Design review of a minibinder against a type I restriction enzyme R protein domain

The target is Type I restriction enzyme R protein N-terminal domain-containing protein.

Target sequence: MKVSKNKAYASEDEMYSDVIAWLKTRLRRSFLKKQIDVVNTSRMLLWRFLESRNYYPYFSDYLTYEIQVDITGVIVGRKDAKLVFVECKLNRITLKDISQLLGYSRVAKPYTSLLISPKGISPSVDHLLNAYRRYDVLEYAEGRSILIGRWDPVRKEVDVATLLPKGRHLFDR

Starting binder sequence: MLRKYKVKHPESDHIMTLYYDKEENVFINKNGIIFYPDESLKDGKIVLNGNELIVLSSEETTDELQ

In silico complex, binder last:
């Protein structure tokens, strides 16, 4: 039974729970033998999260991370740790949403920065990225861009056919 | 036998416990996270990924890691 008429989710918390479960499964599959942590960070600053979980020694500038994203993933390797940002929107993704995540991503330079909504992107974002092919606006570090996708609330996964920039992949498999 | 360190970042009051395994040259926290020092431990100085940590105390211990 669907949660509500005309809405995929009744609250952001319901969406966060599904996205966290999906991300845990996806990261564990993609990064075998690495410790994976996926946490709802929607109500805490990233620097506090990194401190509270004792990840901060991997990030020399972590005290500058006045960053609040909905979901943070951490992939702990042998000599490094990688951050994953996921920002979830119940409504269509706007330029404002992109700008906010872009600023945060330029500071912390996560391995992956993902912006998702069950309703996809706004018409103006669609025009900018698809008609004008301005993928450059998503770049937060050399070779790293915000990935934008539609969240499928029935299958509880990102619809990879909708990923932008086109031709990009979620994680390396 | 591990050497137990209590450390902090110079600009934070957060105290973290690290256990040093001399044979493997690694630090392990209570959550089982392994940190590789930037250099071999020398003169009680601990540097992890450019973070020079202040050592508040150290002791030999028989604590069990989780």
């Amino acid at each position: 039974m669907k949660v509500s008429k005309n809405k995929a989710y009744a609250s952001e918390d319901e969406m966060y729970s599904d996205v966290i479960a999906w991300l845990k499964t996806r990261l564990r599959r993609s990064f075998l033998k690495k410790q994976i942590d996926v946490v709802n960070t929607s109500r805490m600053l990233l620097w506090r999260f990194l401190e509270s979980r004792n990840y901060y020694p991997y990030f020399s500038d972590y005290l500058t991370y006045e960053i609040q994203v909905d979901i943070t993933g951490v992939i702990v390797g042998r000599k490094d740790a990688k951050l994953v940002f996921v920002e979830c929107k119940l409504n269509r993704i706007t330029l404002k949403d992109i700008s906010q995540l872009l600023g945060y991503s330029r500071v912390a330079k996560p391995y992956t920065s993902l912006l998702i909504s069950p309703k996809g992107i706004s018409p103006s974002v669609d025009h900018l990225l698809n008609a004008y092919r301005r993928y450059d606006v998503l770049e937060y570090a050399e070779g790293r861009s915000i990935l934008i996708g539609r969240w499928d609330p029935v299958r509880k996964e990102v619809d990879v056919a909708t990923l932008l920039p086109k031709g990009r992949h979620l994680f390396d498999r | 036998m591990l050497r137990k360190y209590k450390v902090k970042h110079p600009e934070s009051d957060h105290i973290m416990t690290l256990y040093y395994d001399k044979e493997e040259n690694v630090f392990i926290n209570k959550n089982g996270i392994i940190f590789y020092p930037d250099e071999s431990l020398k003169d009680g100085k601990i540097v992890l990924n450019g973070n020079e940590l202040i050592v508040l105390s150290s002791e030999e211990t028989t604590d069990e890691l989780q």

All structures and binding changes described here are computational predictions, not experimental observations.

The first candidate makes the swap H9W in a binder loop, where the histidine rests against target Y62 and L63. Computed binding goes down, and the starting design remains the running best. The variant cannot be placed reliably on the target, so it is only a guess that tryptophan is too bulky here.

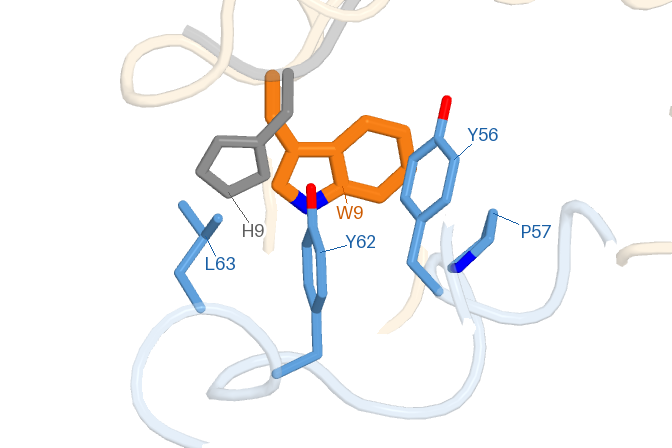
H9W near target Y56, P57, Y62 and L63, with the old side chain gray, the new one orange and target residues blue. Each close-up shows one of several predicted models, with close polar atoms joined by dashes; the text goes by what most predictions agree on, which may be fewer bonds.

The next candidate combines K8I, F35L and N49T. Binder K8 grazes target Y56, F35 lies against target P57 and Y58, and N49 hydrogen-bonds to the backbone of target P57 while touching Y58. Predicted affinity falls. No dependable bound structure emerges, and although disturbing two contacts with target P57 and Y58 is a plausible cause, no swap can be singled out.

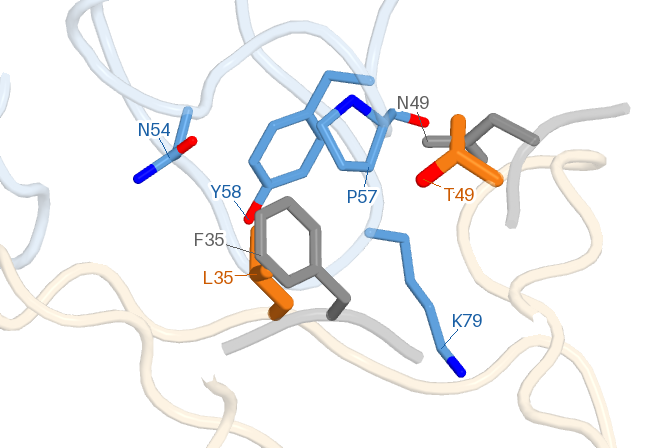
N49T and F35L with target N54, P57, Y58 and K79.

I33L alters a residue in the binder's fourth strand that touches target Y55 and Y58. Computed binding goes up sharply, making this the running best. Leucine contacts target Y55 and V76, while binder N49 gains a hydrogen bond to the backbone of target Y58 and binder N51 eases away from target S60. Moving the side chain's branch one carbon outward probably fits this hydrophobic patch better.

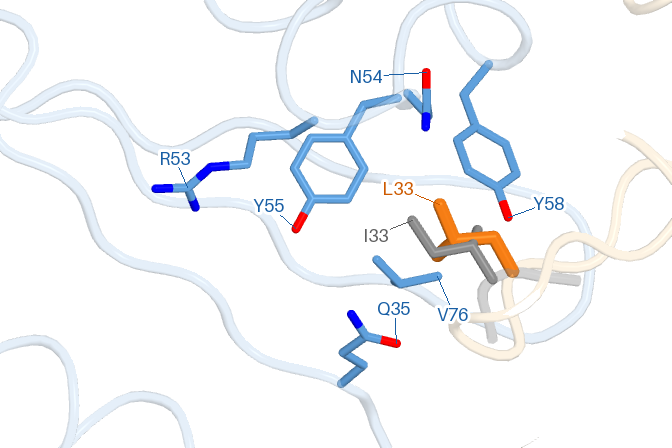
I33L among target Q35, Y55, Y58 and V76.

H14L replaces a binder loop histidine that leans on target E51 and hydrogen-bonds to its backbone and to target N54. The swap is predicted to weaken binding and is dropped. Leucine still touches target E51, but its side chain cannot form either bond. That loss apparently outweighs new contacts from binder H9 to target Y56 and binder E11 to target L63.

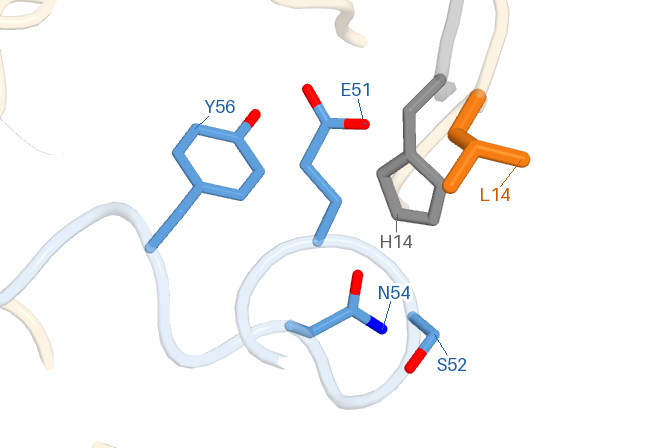
H14L beside target E51, S52, N54 and Y56.

G32A and N51H come together. Binder G32, in the fourth strand, has no lasting target contact, and loop residue N51 only brushes target Y56, P57, F59, S60 and Y62. Predicted affinity rises, and both swaps join the running best. The A32 backbone hydrogen-bonds to target Q35. H51 bonds to the backbones of target Y56 and F59 and sits against P57, S60 and Y62. Binder H9 also trades target Y62 for Y56, and binder E11 reaches target L63. The histidine ring seems to fill a loosely occupied site, though the two swaps are not tested separately.

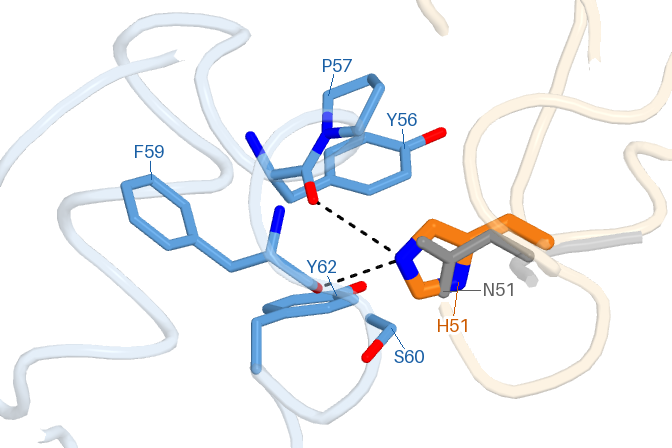
N51H with target Y56, P57, F59, S60 and Y62.

L41V shortens a binder loop residue that makes no steady contact with the target. Computed binding is about the same, so the running best stands. Valine does not engage the target either.

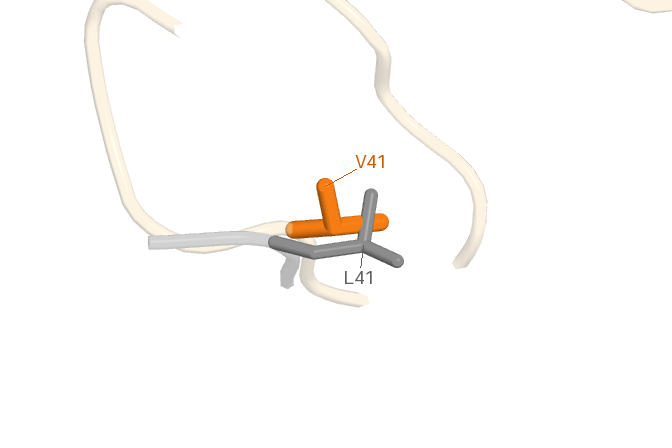
L41V, with no target residue close enough to draw.

T17V changes a residue in the binder's second strand, also outside the interface. Predicted affinity holds level, and threonine stays. Exchanging its hydroxyl for a methyl creates no target contact.

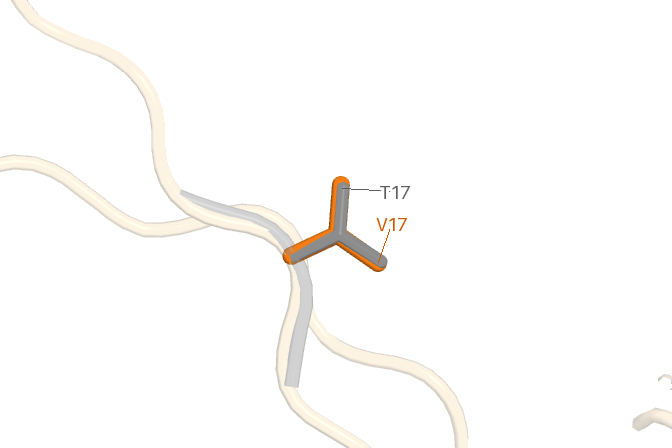
T17V, with no target residue nearby.

Another candidate brings together H14N, A32K and L48H. Binder H14 hydrogen-bonds to target E51 and N54, the A32 backbone bonds to target Q35, and loop residue L48 touches target P57. Computed binding goes down steeply, and none is kept. With no reliable bound structure, the cause is uncertain: asparagine may be too short, lysine may crowd the strand, or histidine may suit the nonpolar proline ring poorly.

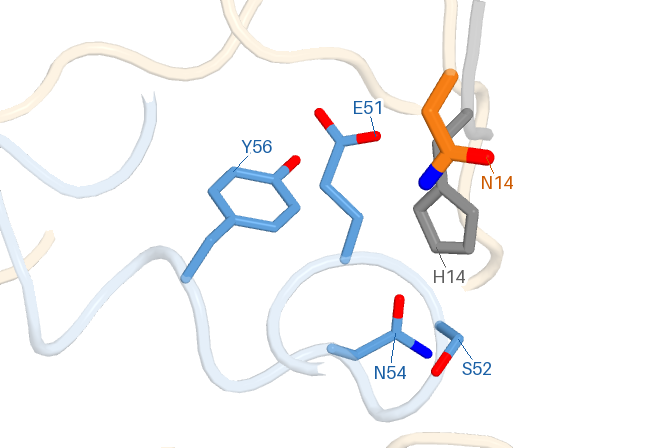
H14N near target E51, S52, N54 and Y56.

L53F enlarges a binder loop residue that rests on target Y56. Predicted affinity falls, so leucine remains. Phenylalanine touches both target Y56 and P57, and binder H14 gains contact with target Y56 as binder H9 loses it. These contacts do not explain the decline, though the rigid ring may unsettle its neighbors.

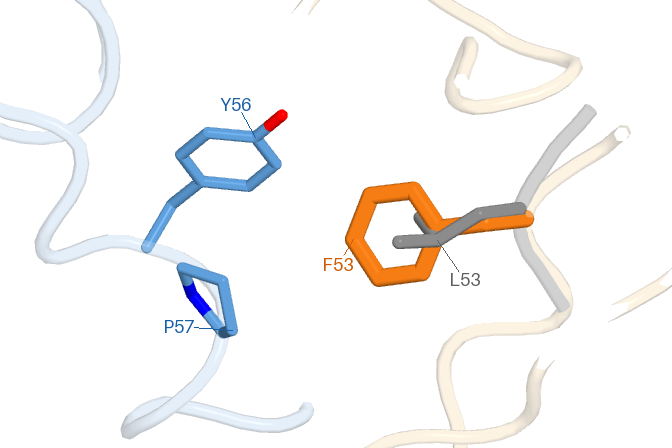
L53F against target Y56 and P57.

T17V returns alongside the loop swap T62D, with neither threonine in steady contact with the target. The pair is predicted to leave binding essentially unchanged and is not adopted. Both new side chains also stay off the interface.

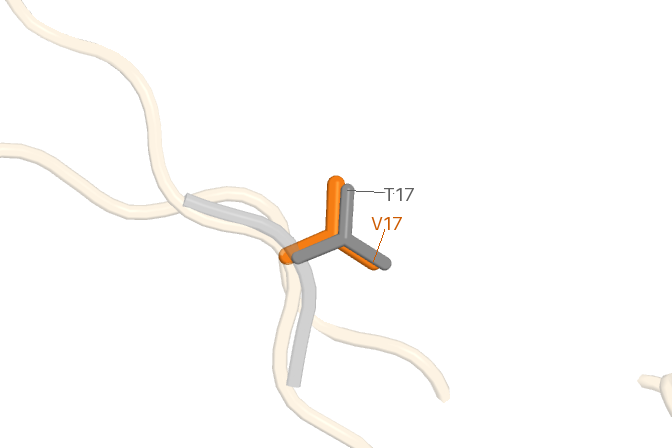
T17V, with no target residue within drawing range.

The following candidate carries M16Q, L33F and I34F. Binder M16, in the second strand, lies across target N54, Y56 and P57. L33 contacts target Y55 and V76, and the I34 backbone hydrogen-bonds to target Y58. Predicted affinity falls sharply, and the set is discarded. Q16 touches only target N54, while F33 spreads over target Q35, N54, Y55, Y58 and V76, and F34 keeps the backbone bond. Binder N31 gains a bond to target N54, but binder A32 loses its bond to target Q35. Lost hydrophobic cover at position 16 or a crowded fourth strand could each be responsible.

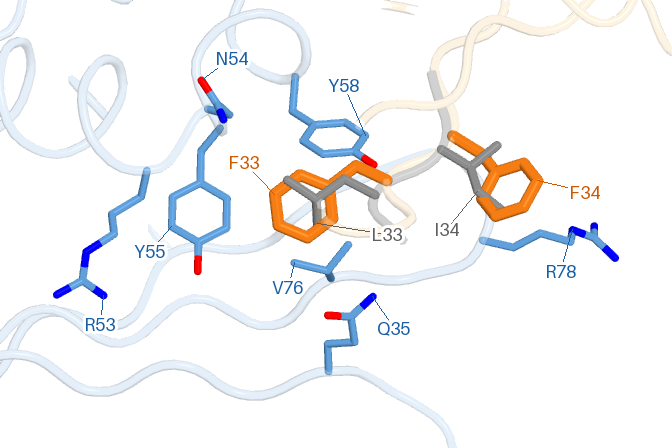
L33F and I34F with target Q35, N54, Y55, Y58, V76 and R78.

N31Q, A32G and E52K are tried as a group. Binder N31, in a loop, and A32 both hydrogen-bond through their backbones to target Q35, while loop residue E52 has no steady partner. Computed binding goes up, and this becomes the running best. Q31 bonds to target N54 and the backbone of target R53, G32 keeps the bond to target Q35, and K52 stays free. Glutamine's extra reach is a plausible but unisolated cause. The bond from position 32 evidently does not require alanine's methyl.

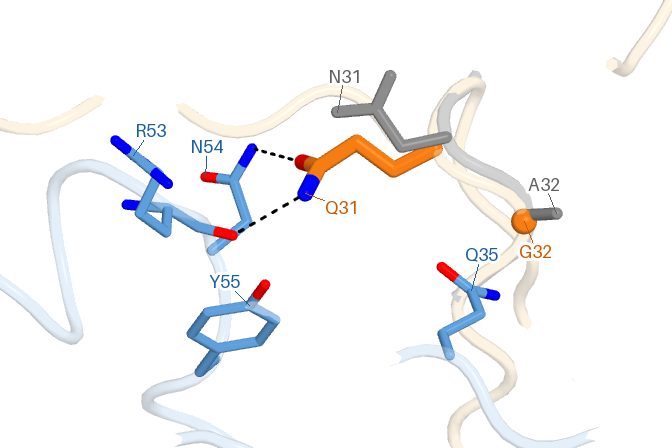
N31Q and A32G beside target Q35, R53, N54 and Y55.

E11K and D13G remove two negative charges from a binder loop, where E11 touches target L63 and D13 has no regular contact. Predicted affinity barely moves, and the running best is unchanged. Lysine still touches target L63. Binder H9 gains target Y62 and binder H14 gains target Y56, while binder M16 and H51 lose target P57, shifts that may cancel.

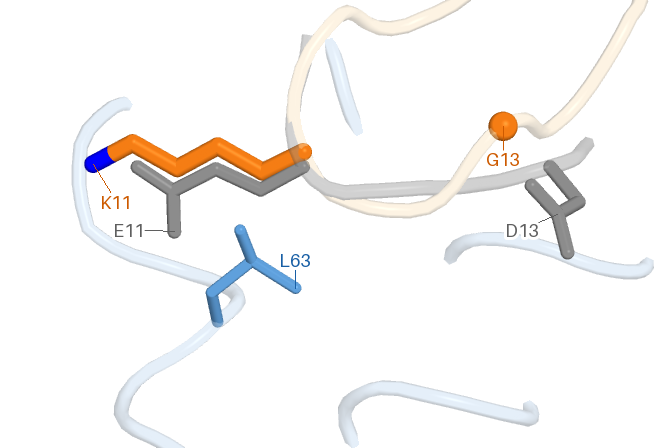
E11K and D13G near target L63.

K8R, F27Y and V55I are conservative swaps in the binder's first, third and fifth strands. K8 skims target Y56, and the other two lack steady contacts. Computed binding stays much the same, so none is retained. The new residues do not engage the target. Binder H9 and H14 again pick up target Y62 and Y56, respectively, perhaps offset by binder M16 leaving target P57.

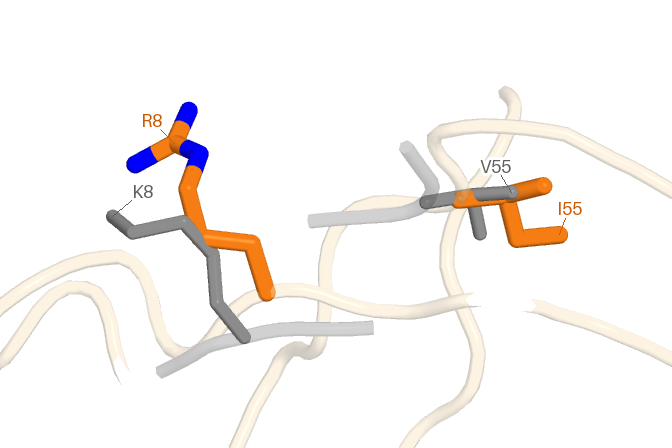
K8R and V55I, with no target residue close enough to show.

S40P puts proline at a binder loop position outside the interface. Predicted affinity is about equal, and serine stays. Proline makes no steady target contact, and the loop appears to tolerate its rigidity.

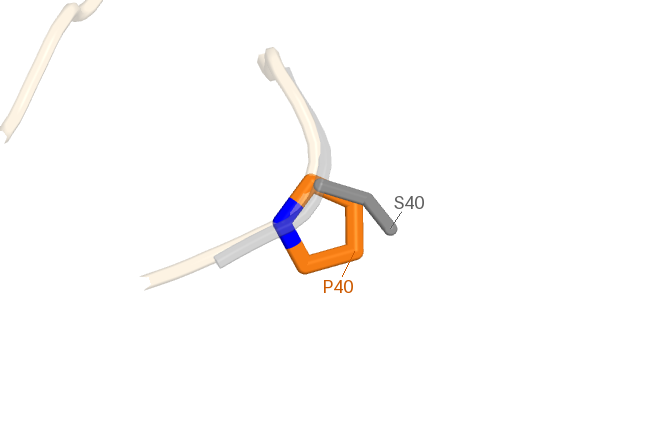
S40P, with no target residue in range.

M16Y, F35R and N49T all surround target P57. Binder M16 also touches target N54 and Y56, F35 also touches target Y58, and N49 bonds to the backbones of target P57 and Y58 while contacting S60. The combination is predicted to weaken binding greatly and is rejected. Its placement on the target is unreliable. Added bulk at 16, charge at 35 and shorter reach at 49 are all possible causes.

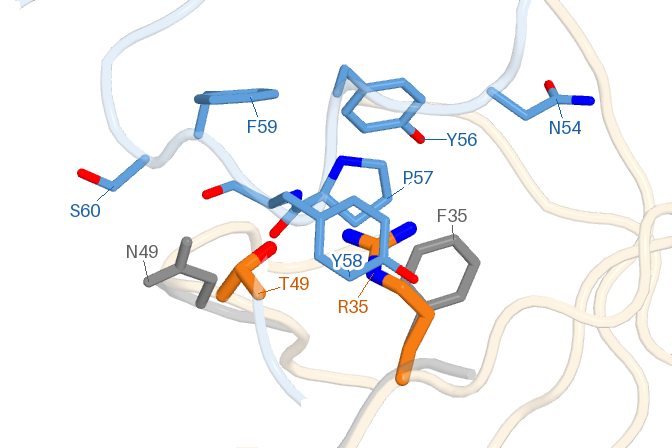
N49T and F35R, laid onto the earlier design's pose, with target N54, Y56, P57, Y58, F59 and S60.

R3T changes a residue in the binder's first strand with no sustained target contact. Computed binding shows no clear change, and arginine is kept. Threonine makes no contact either, and a new touch between binder L33 and target Y58 brings no evident benefit.

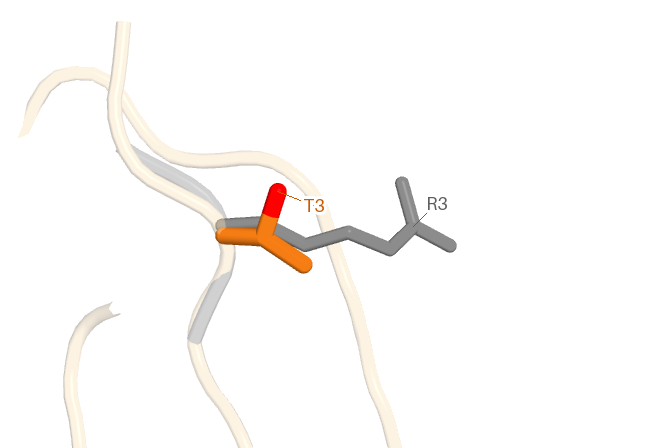
R3T, with no target residue near enough to appear.

The overall best design carries N31Q, I33L, N51H and E52K, with position 32 back at glycine. Its predicted affinity is far above that of the starting design, and its interface is modelled with confidence.

Final binder sequence: MLRKYKVKHPESDHIMTLYYDKEENVFINKQGLIFYPDESLKDGKIVLNGHKLIVLSSEETTDELQ

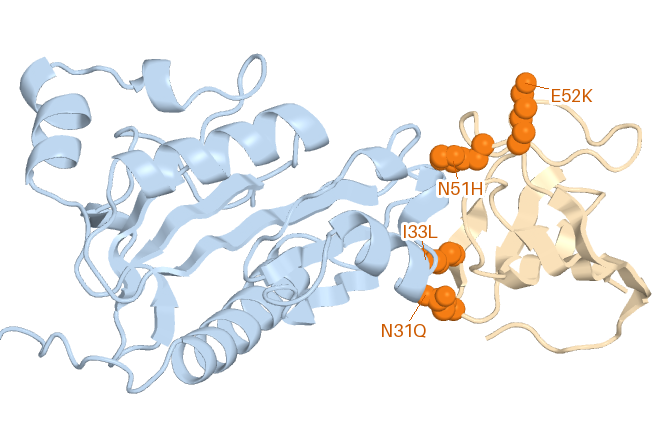
The final complex, with the target pale blue, the binder pale orange and side chains that differ from the start as orange spheres.

The predictions favor a binder that covers the target's Y55 to Y58 stretch with hydrophobic side chains and hydrogen-bonds to the backbone in and around it. The clearest preference is leucine over isoleucine at binder position 33, facing target Y55 and V76. Binder M16, F35, L48 and L53 supply further nonpolar cover, while the backbones of G32 and I34 bond to target Q35 and Y58. The favored polar residues are histidine at 14 for target E51 and N54, glutamine at 31 for target R53 and N54, asparagine at 49 for target P57 and Y58, and histidine at 51 for target Y56 and F59. Of these four, only position 14 is tested alone.

The predictions argue against larger aromatics at binder positions 9 and 53, and against giving up the hydrogen bonds at 14. Candidates that put polar or charged side chains at 16, 35 or 48 also fare badly, though always in combination with other swaps. Changes confined to positions away from the interface leave computed binding about where it is.